Target, a NUDIX hydrolase from Alphaproteobacteria: MTVPSNPAQPAERRQVAALPWRRGPEGIEILLVTSRETRRWVTPKGGRMAGRTDAESAAQEALEEAGIEGVIGETPVGAFRYLKVLKRRAPRWCVVALHALEVRIEHETWREQAERERAWVSREEAVRRVDEPDLKILIAAFEG

Starting nanobody, numbered sequentially rather than by an antibody scheme: EVQLVESGGGLVQAGGSLRLSCVASGITISNYVIAWYRQPPGNERDWVATIYRRFTDYADSVKGRFTVSRDNAKNTLYLQMNSLEPEDTATYYCWDGLAEIWGQGTLVTVSS

This is the structural model for those sequences.
Amino acid sequence: MTVPSNPAQPAERRQVAALPWRRGPEGIEILLVTSRETRRWVTPKGGRMAGRTDAESAAQEALEEAGIEGVIGETPVGAFRYLKVLKRRAPRWCVVALHALEVRIEHETWREQAERERAWVSREEAVRRVDEPDLKILIAAFEG
Amino acid sequence: EVQLVESGGGLVQAGGSLRLSCVASGITISNYVIAWYRQPPGNERDWVATIYRRFTDYADSVKGRFTVSRDNAKNTLYLQMNSLEPEDTATYYCWDGLAEIWGQGTLVTVSS
């Protein structure tokens, strides 16, 4: 019996994400948003932006998707893979560089506010809410 | 041990229907990305359908005829195939993105 090869091909799309965090009374808290199409809990993420570093792009995605600003780490805390579901196509592996964002400002209105929910949760709850196995590992290990 | 086991394949005449099942053992079928693929005889493996939480989508060649669904209580993924055509003849596989595993496949033969 022949086992089919991995459906995700090596040609992967690269993205950047922010891991928004703050220190709460019971420890580190993580800000998550819902995705538009699948309504799953995710970190703010998107493609690399022309004219910006990866960290700047991640910070911009956090501003647009979650209405937050703060201090973004230039070196990613790590990277995670996820299977991006696509219309009319097989899912595709994406690799996402994850940059810690210490949140200093939360805006009451922001670009994607009508399309996304935003929630502060414990680190442990963030691990439970996100779907991606690699992202769970990065969040669980995150210490600020 | 983690396994996916497909069943429900067989011989059917064009225009007929079959329902394939993919039963997981050793893990709980999750809301993470799950897909059906098929490999026609002598050809490459083709994507058929994806289900992820409430999102579903299909290859153009099967849209409107095939439906993917999941029954969490039975730990089972389904592929309902209607209006079958000879071009649908293939070994059908399920795939679980969380466990990154394939099933062993179930053969569907559609005769004219």

The site spanned the target's Arg36–Arg40 segment, the stretch from Arg81 to Trp93, and the region from Arg129 to Pro133. It mixed many basic side chains with nonpolar ones such as Leu83, Val85 and Pro91. All structures and binding changes here were computed, not measured in the lab. Each round mutated the parent sequence, the best nanobody up to that point.

## Round 1

p.Tyr52His + p.Asp57Asn, both in CDR2, was predicted to favor complex formation and became the parent sequence. His52 kept the hydrogen bond to target Asp131 and packing against Arg40 and Val85, but lost Tyr52's Thr38 contact and Arg40 hydrogen bond. Asn57 only grazed the target's Val85–Arg88 loop, where Asp57 had bonded to the backbone. These mostly reduced contacts did not explain the gain.

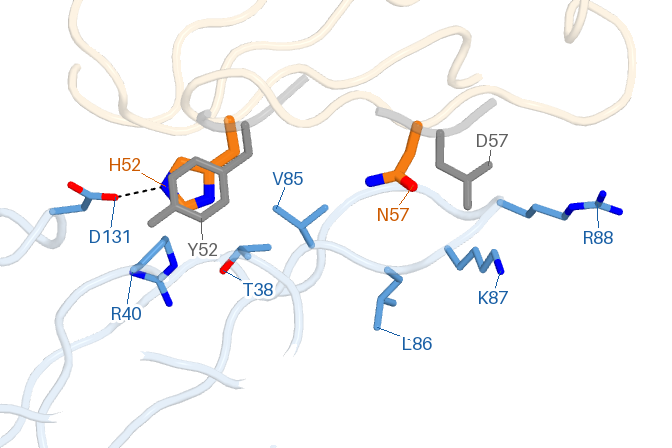
p.Tyr52His + p.Asp57Asn near target Arg40, Val85, Arg88 and Asp131, with old side chains gray, new ones orange and target residues blue. Each close-up shows one of several predicted models, with close polar atoms joined by dashes; a bond that most other predictions lack is treated as absent in the text.

## Round 2

p.Thr50Met + p.Tyr58Glu probably impaired binding severely, according to the prediction, and was discarded. In CDR2, Thr50 had brushed target Val85 and Pro91, and Tyr58 had brushed target Arg88. The variant could not be placed reliably, so its contacts were unknown.

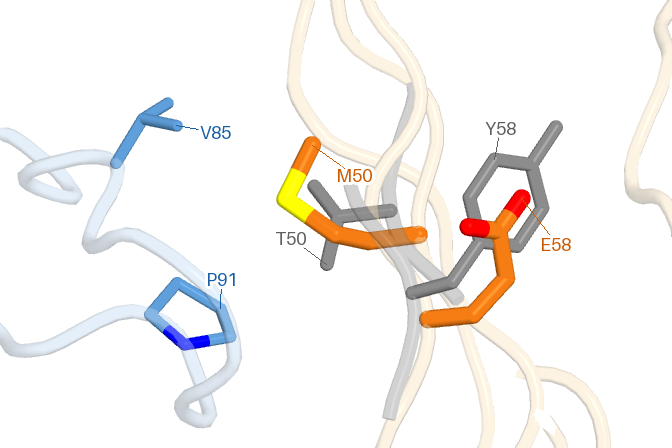
p.Thr50Met + p.Tyr58Glu with target Val85 and Pro91.

## Round 3

As a variant of the parent sequence, p.Leu98Tyr was a stronger predicted binder and was kept. In CDR3, Leu98 had packed only against target Pro133. Tyr98 also reached Tyr82, Leu83, Trp93 and Glu132, and hydrogen-bonded to the Leu83 backbone as binder Tyr32 lost its bond there. A broad ring with a polar tip apparently suited this largely nonpolar patch.

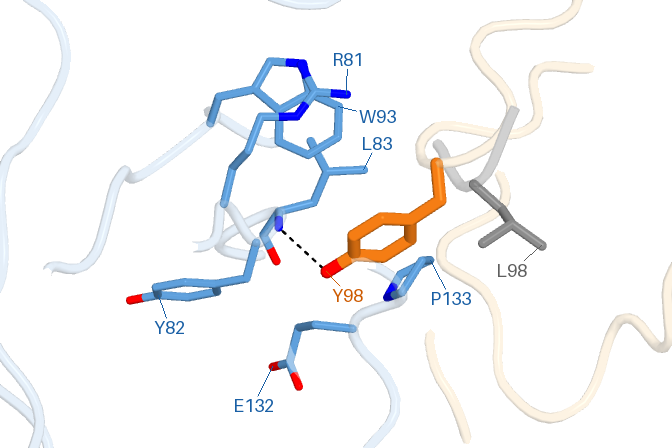
p.Leu98Tyr with target Tyr82, Leu83, Trp93, Glu132 and Pro133.

## Round 4

p.Phe55Glu + p.Gly97Arg was modelled as strongly disfavoring complex formation and was dropped. Phe55 in CDR2 had rested on target Thr38 and Val85, while Gly97 in CDR3 lay lightly against Leu83 and Trp93. No dependable pose emerged. Either new charge may have been unwelcome beside nonpolar surface.

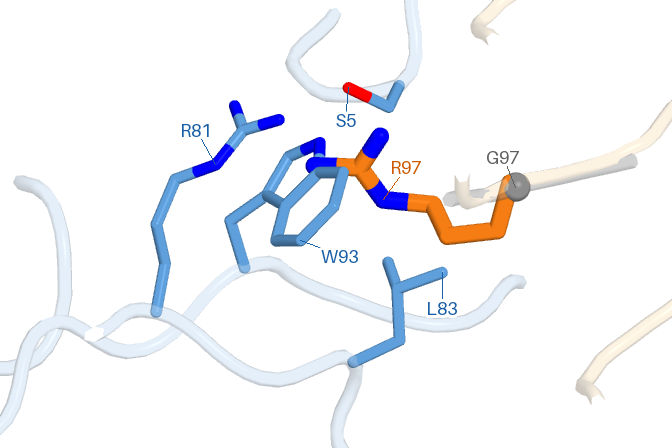
p.Gly97Arg, laid onto the earlier design's pose, near target Arg81, Leu83 and Trp93.

## Round 5

p.Phe55Leu + p.Tyr58His was expected to improve binding and was carried forward. Leu55 covered target Thr38 and Val85 as Phe55 had, suggesting that no ring was needed there. Position 58 traded a glancing contact with target Arg88 for one with Lys87. Neither change clearly accounted for the improvement.

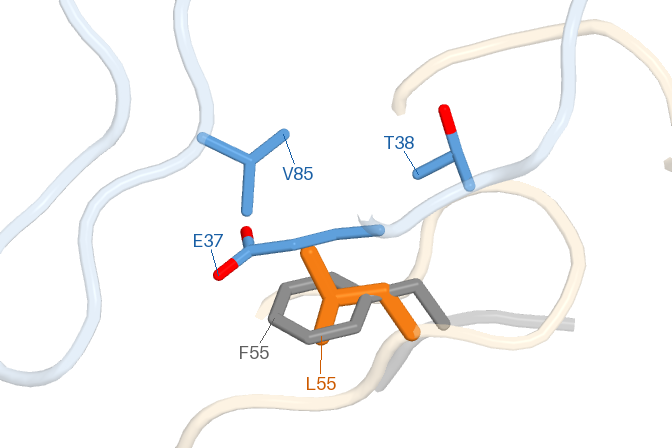
p.Phe55Leu with target Glu37, Thr38 and Val85.

## Round 6

p.Thr50Met alone gave a much weaker predicted binder than the parent sequence and was rejected. Thr50 by now packed against target Val85 and Pro91, but Met50 retained only Val85. Binder Val33, Asn57 and Trp95 each lost a contact too, although Trp47 gained one. The longer side chain may have unsettled a snug fit.

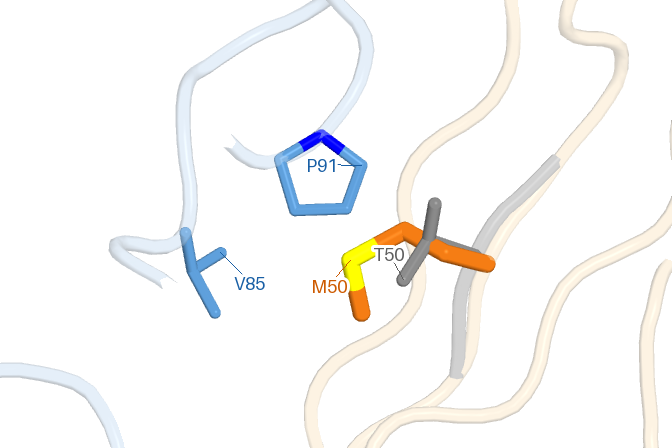
p.Thr50Met near target Val85 and Pro91, with the old binder laid onto the new pose.

## Round 7

p.Thr50Val + p.Leu55Asn likely disfavored complex formation in the model and was not kept. Val50 preserved threonine's contacts with target Val85 and Pro91, whereas Asn55 held Thr38 but lost Val85. A polar amide may have covered that valine poorly, though removing the Thr50 hydroxyl could also have mattered.

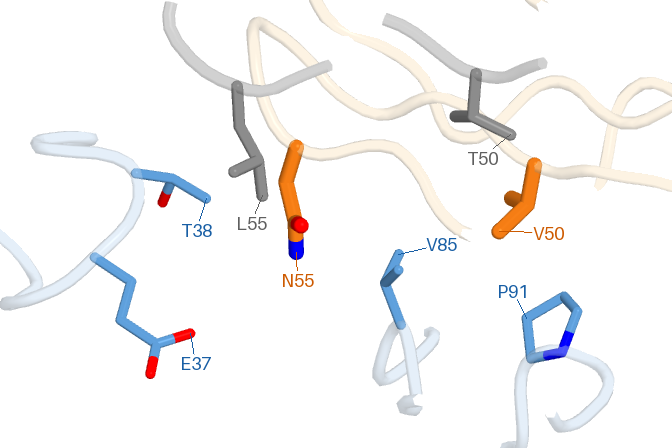
p.Thr50Val + p.Leu55Asn with target Thr38, Val85 and Pro91.

## Round 8

p.Ser30Arg + p.Ile34Met was predicted to improve binding and became the parent sequence. Neither CDR1 position touched the target consistently before or after, and binder Arg53 lost its packing against target Arg40. The contacts offered no explanation, though an indirect effect on loop shape was possible.

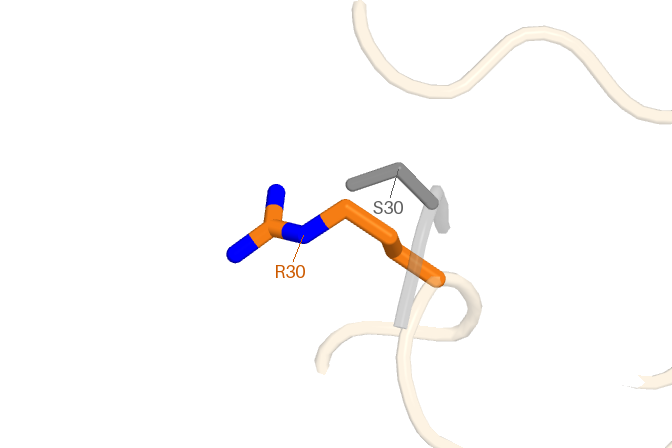
p.Ser30Arg, with no target residue close enough to be drawn.

## Round 9

Relative to the parent sequence, p.Tyr32Arg + p.Gly97Leu was a far weaker predicted binder and was set aside. Tyr32 in CDR1 had only skimmed target Pro133, and Gly97 had skimmed Leu83 and Trp93. The variant lacked a trustworthy pose. Position 97 may have had no room for a side chain, but Arg32 could equally have been responsible.

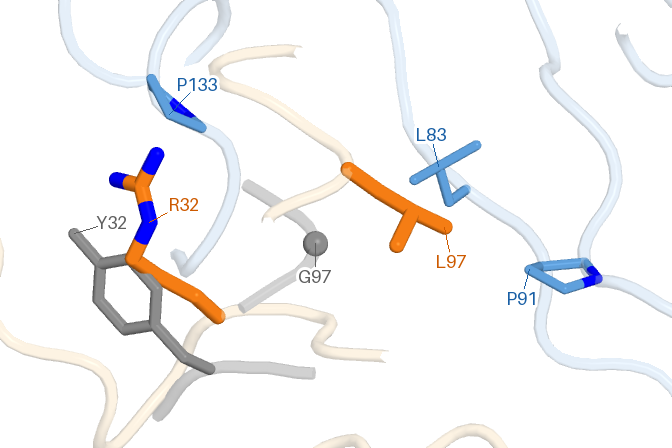
p.Tyr32Arg + p.Gly97Leu with target Leu83, Pro91 and Pro133.

## Round 10

p.Arg54Trp + p.Tyr98His was computed to disfavor complex formation heavily and was discarded. Trp54 in CDR2 removed a like-charge pairing with target Arg39, packed against Thr38 and Arg39, and bonded to the Glu37 backbone. However, His98 kept only target Pro133, and binder His52 lost its hold on target Arg40 and Asp131. Those losses presumably outweighed any benefit at position 54.

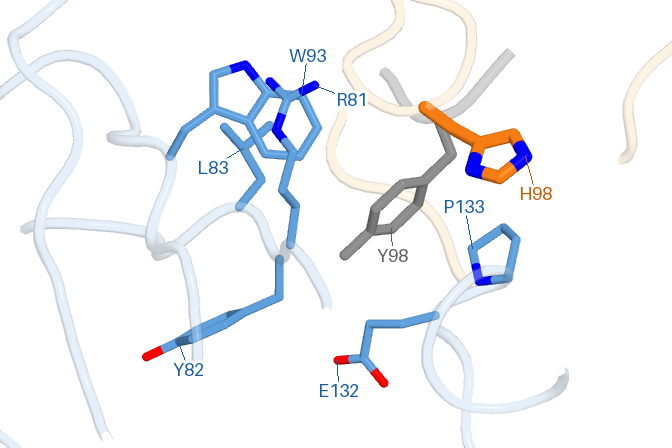
p.Tyr98His with target Tyr82, Leu83, Trp93 and Pro133.

## Round 11

p.Tyr98Leu greatly impaired predicted binding, so the tyrosine stayed. Restoring leucine left only the contact with target Pro133, removing the wider packing and the hydrogen bond to the Leu83 backbone. This single mutation supported the inference that tyrosine's reach and hydroxyl mattered more than hydrophobicity alone.

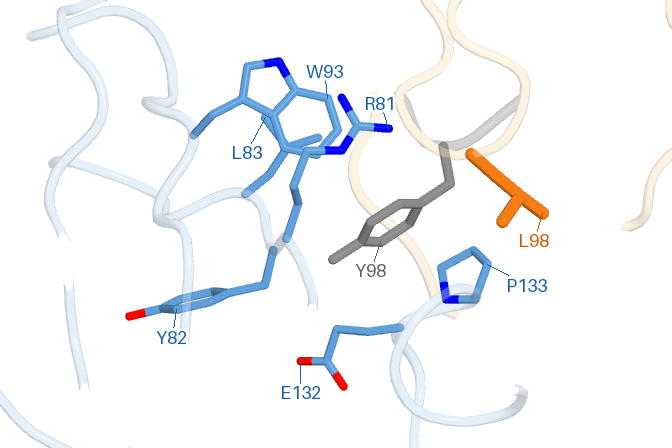
p.Tyr98Leu with target Tyr82, Leu83, Trp93 and Pro133.

## Round 12

As a variant of the parent sequence, p.Trp95Val was expected to bind far more weakly and was rejected. Trp95 in CDR3 had packed against target Leu83 and Pro91, whereas Val95 made no lasting contact. The pose shifted, and binder Val33 and Thr50 lost Pro91 as well. A new backbone hydrogen bond from binder Gly97 to target Leu83 did not compensate, suggesting that the large indole helped seat the nanobody.

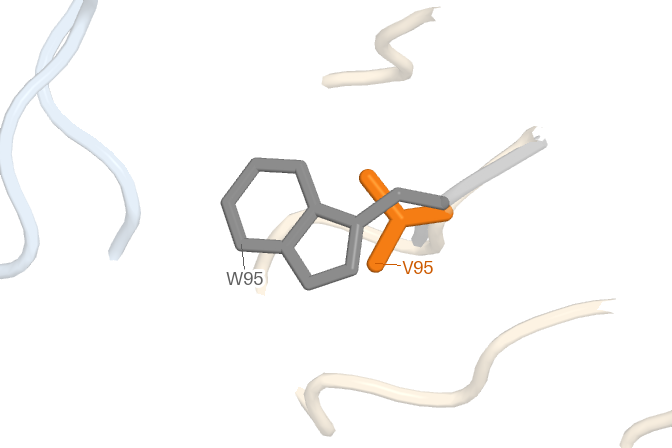
p.Trp95Val, with the old binder laid onto the new pose and no target residue close enough to be drawn.

## Round 13

p.His52Arg + p.Leu55Arg was predicted to disfavor complex formation strongly and was dropped. Arg52 gained a bond to the target's Leu83 backbone, but lost the one to Asp131 and put a positive charge beside Arg40. Arg55 formed a salt bridge with target Glu37 while giving up Val85. Repulsion and lost nonpolar packing plausibly cost more than the new bonds returned.

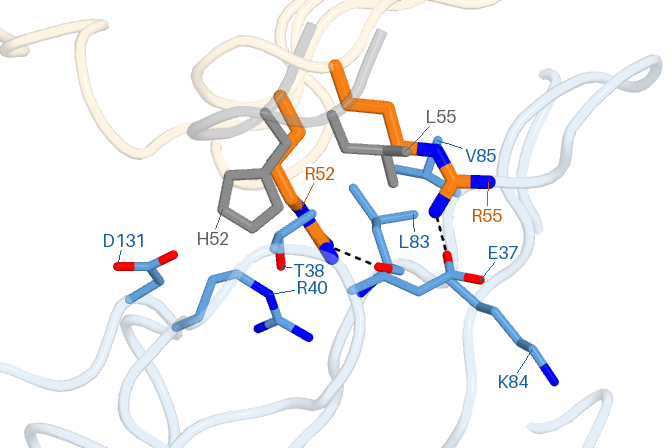
p.His52Arg + p.Leu55Arg with target Glu37, Arg40, Leu83, Val85 and Asp131.

## Round 14

p.Arg53Tyr + p.Tyr98Ser sharply reduced modelled binding and was not retained. In CDR2, Tyr53 replaced a salt bridge to target Asp131 with a hydrogen bond and added packing, while binder His52 lost its own bond to that aspartate. Ser98 had no stable target contact. Losing Tyr98 could have explained the drop, leaving the effect of Tyr53 unresolved.

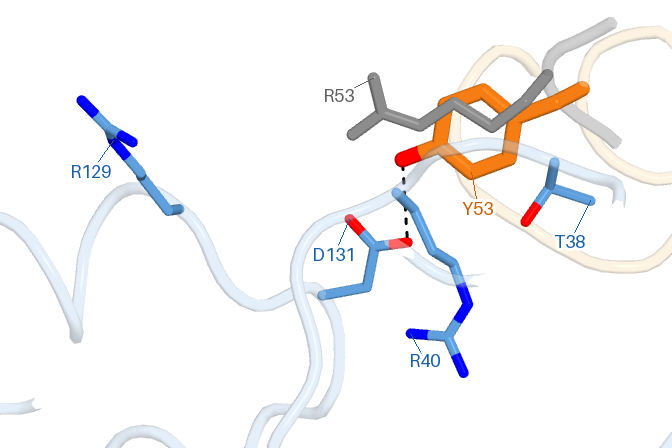
p.Arg53Tyr with target Thr38, Arg40, Arg129 and Asp131.

## Round 15

Compared with the parent sequence, p.Leu55Tyr + p.Glu100Gly was a much weaker predicted binder and was discarded. Leu55 had covered target Thr38 and Val85, and Glu100 in CDR3 had paired with target Arg81 and packed against Trp93. No credible pose was found. Glycine could not supply that salt bridge, a plausible cause, although Tyr55 was never tested alone.

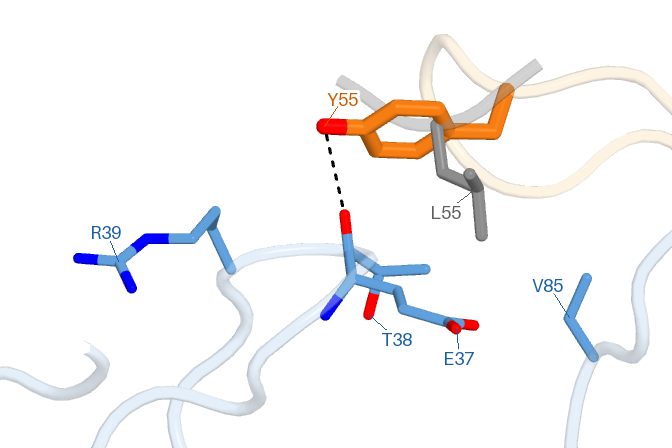
p.Leu55Tyr with target Glu37, Thr38, Arg39 and Val85.

## Round 16

p.Asn57Val + p.Tyr98His likely disfavored complex formation by a wide margin in the model and was rejected. In the parent sequence, Asn57 bonded to the target's Leu86 backbone and packed against Lys87, while Tyr98 spanned the patch around Leu83. The variant's placement was too uncertain to read, but altering both anchors may have been too costly.

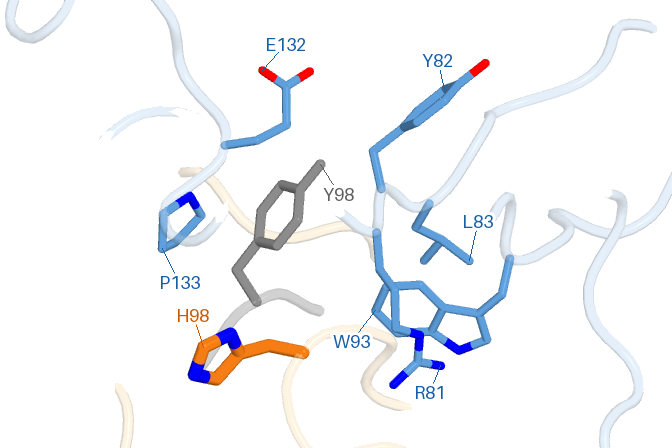
p.Tyr98His near target Tyr82, Leu83, Trp93 and Pro133.

## Round 17

p.Tyr32Trp + p.Gly97Asn was expected to impair binding severely and was set aside. Both original residues had made only light contacts, Tyr32 with target Pro133 and Gly97 with Leu83 and Trp93. Again no reliable pose resulted, as with every replacement of Gly97. Tight space or a need for backbone flexibility would fit, but each replacement came with a second mutation.

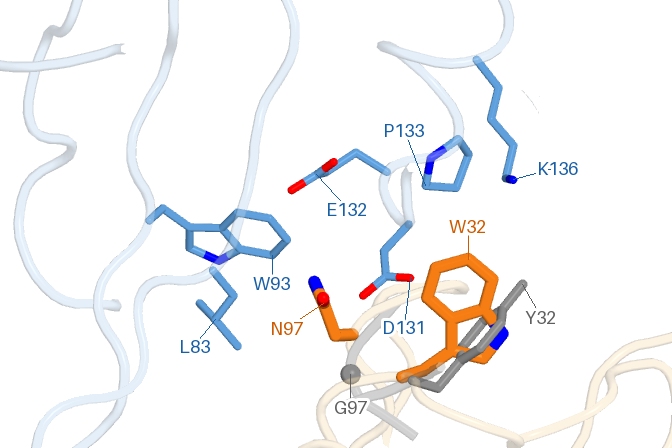
p.Tyr32Trp + p.Gly97Asn with target Leu83, Trp93 and Pro133.

## Round 18

As a variant of the parent sequence, p.Thr50His + p.Asn57Val was a far weaker predicted binder and was not kept. His50 added target Ala90 to the Val85 and Pro91 contacts. Val57 still touched target Lys87 but lost the hydrogen bond to the Leu86 backbone. Crowding at position 50, the missing bond, or both may have been responsible.

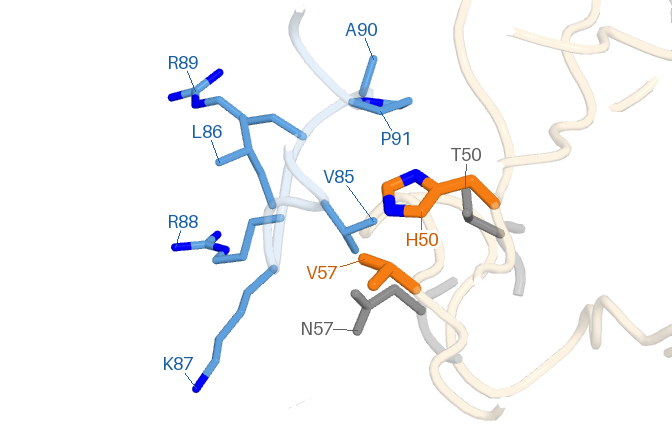
p.Thr50His + p.Asn57Val with target Val85, Leu86, Lys87, Ala90 and Pro91.

## The best design and what the target favored

The best design came from round 8 and carried p.Ser30Arg + p.Ile34Met + p.Tyr52His + p.Phe55Leu + p.Asp57Asn + p.Tyr58His + p.Leu98Tyr. Its interface was modelled with confidence, and its predicted binding was far better than the starting nanobody's.

Final sequence: EVQLVESGGGLVQAGGSLRLSCVASGITIRNYVMAWYRQPPGNERDWVATIHRRLTNHADSVKGRFTVSRDNAKNTLYLQMNSLEPEDTATYYCWDGYAEIWGQGTLVTVSS

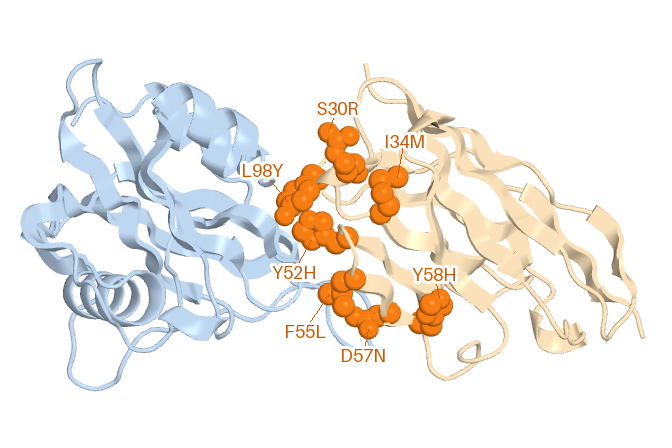
The final complex, with the target pale blue, the binder pale orange and side chains that differ from the start as orange spheres.

The predictions most clearly favored two large aromatics in the binder: Trp95 against target Leu83 and Pro91, and Tyr98 spanning Tyr82 to Pro133 while bonding to the Leu83 backbone. Around target Val85 they favored a compact Thr50 and a nonpolar Leu55, supported by binder Val33, with framework Trp47 against the target's Arg88–Ala90 loop.

The favored design also had matched polar partners, whose individual contributions were not isolated. Binder His52 and Arg53 engaged target Asp131, binder Asn57 bonded to the target's Leu86 backbone, and binder Asp60 and Glu100 paired with target Arg88 and Arg81, respectively.

The predictions argued against shrinking binder positions 95 or 98 and against enlarging position 50. On weaker evidence from paired mutations, they also discouraged replacing Gly97, putting charged or amide side chains at 55, and adding positive charge at 52 beside target Arg40.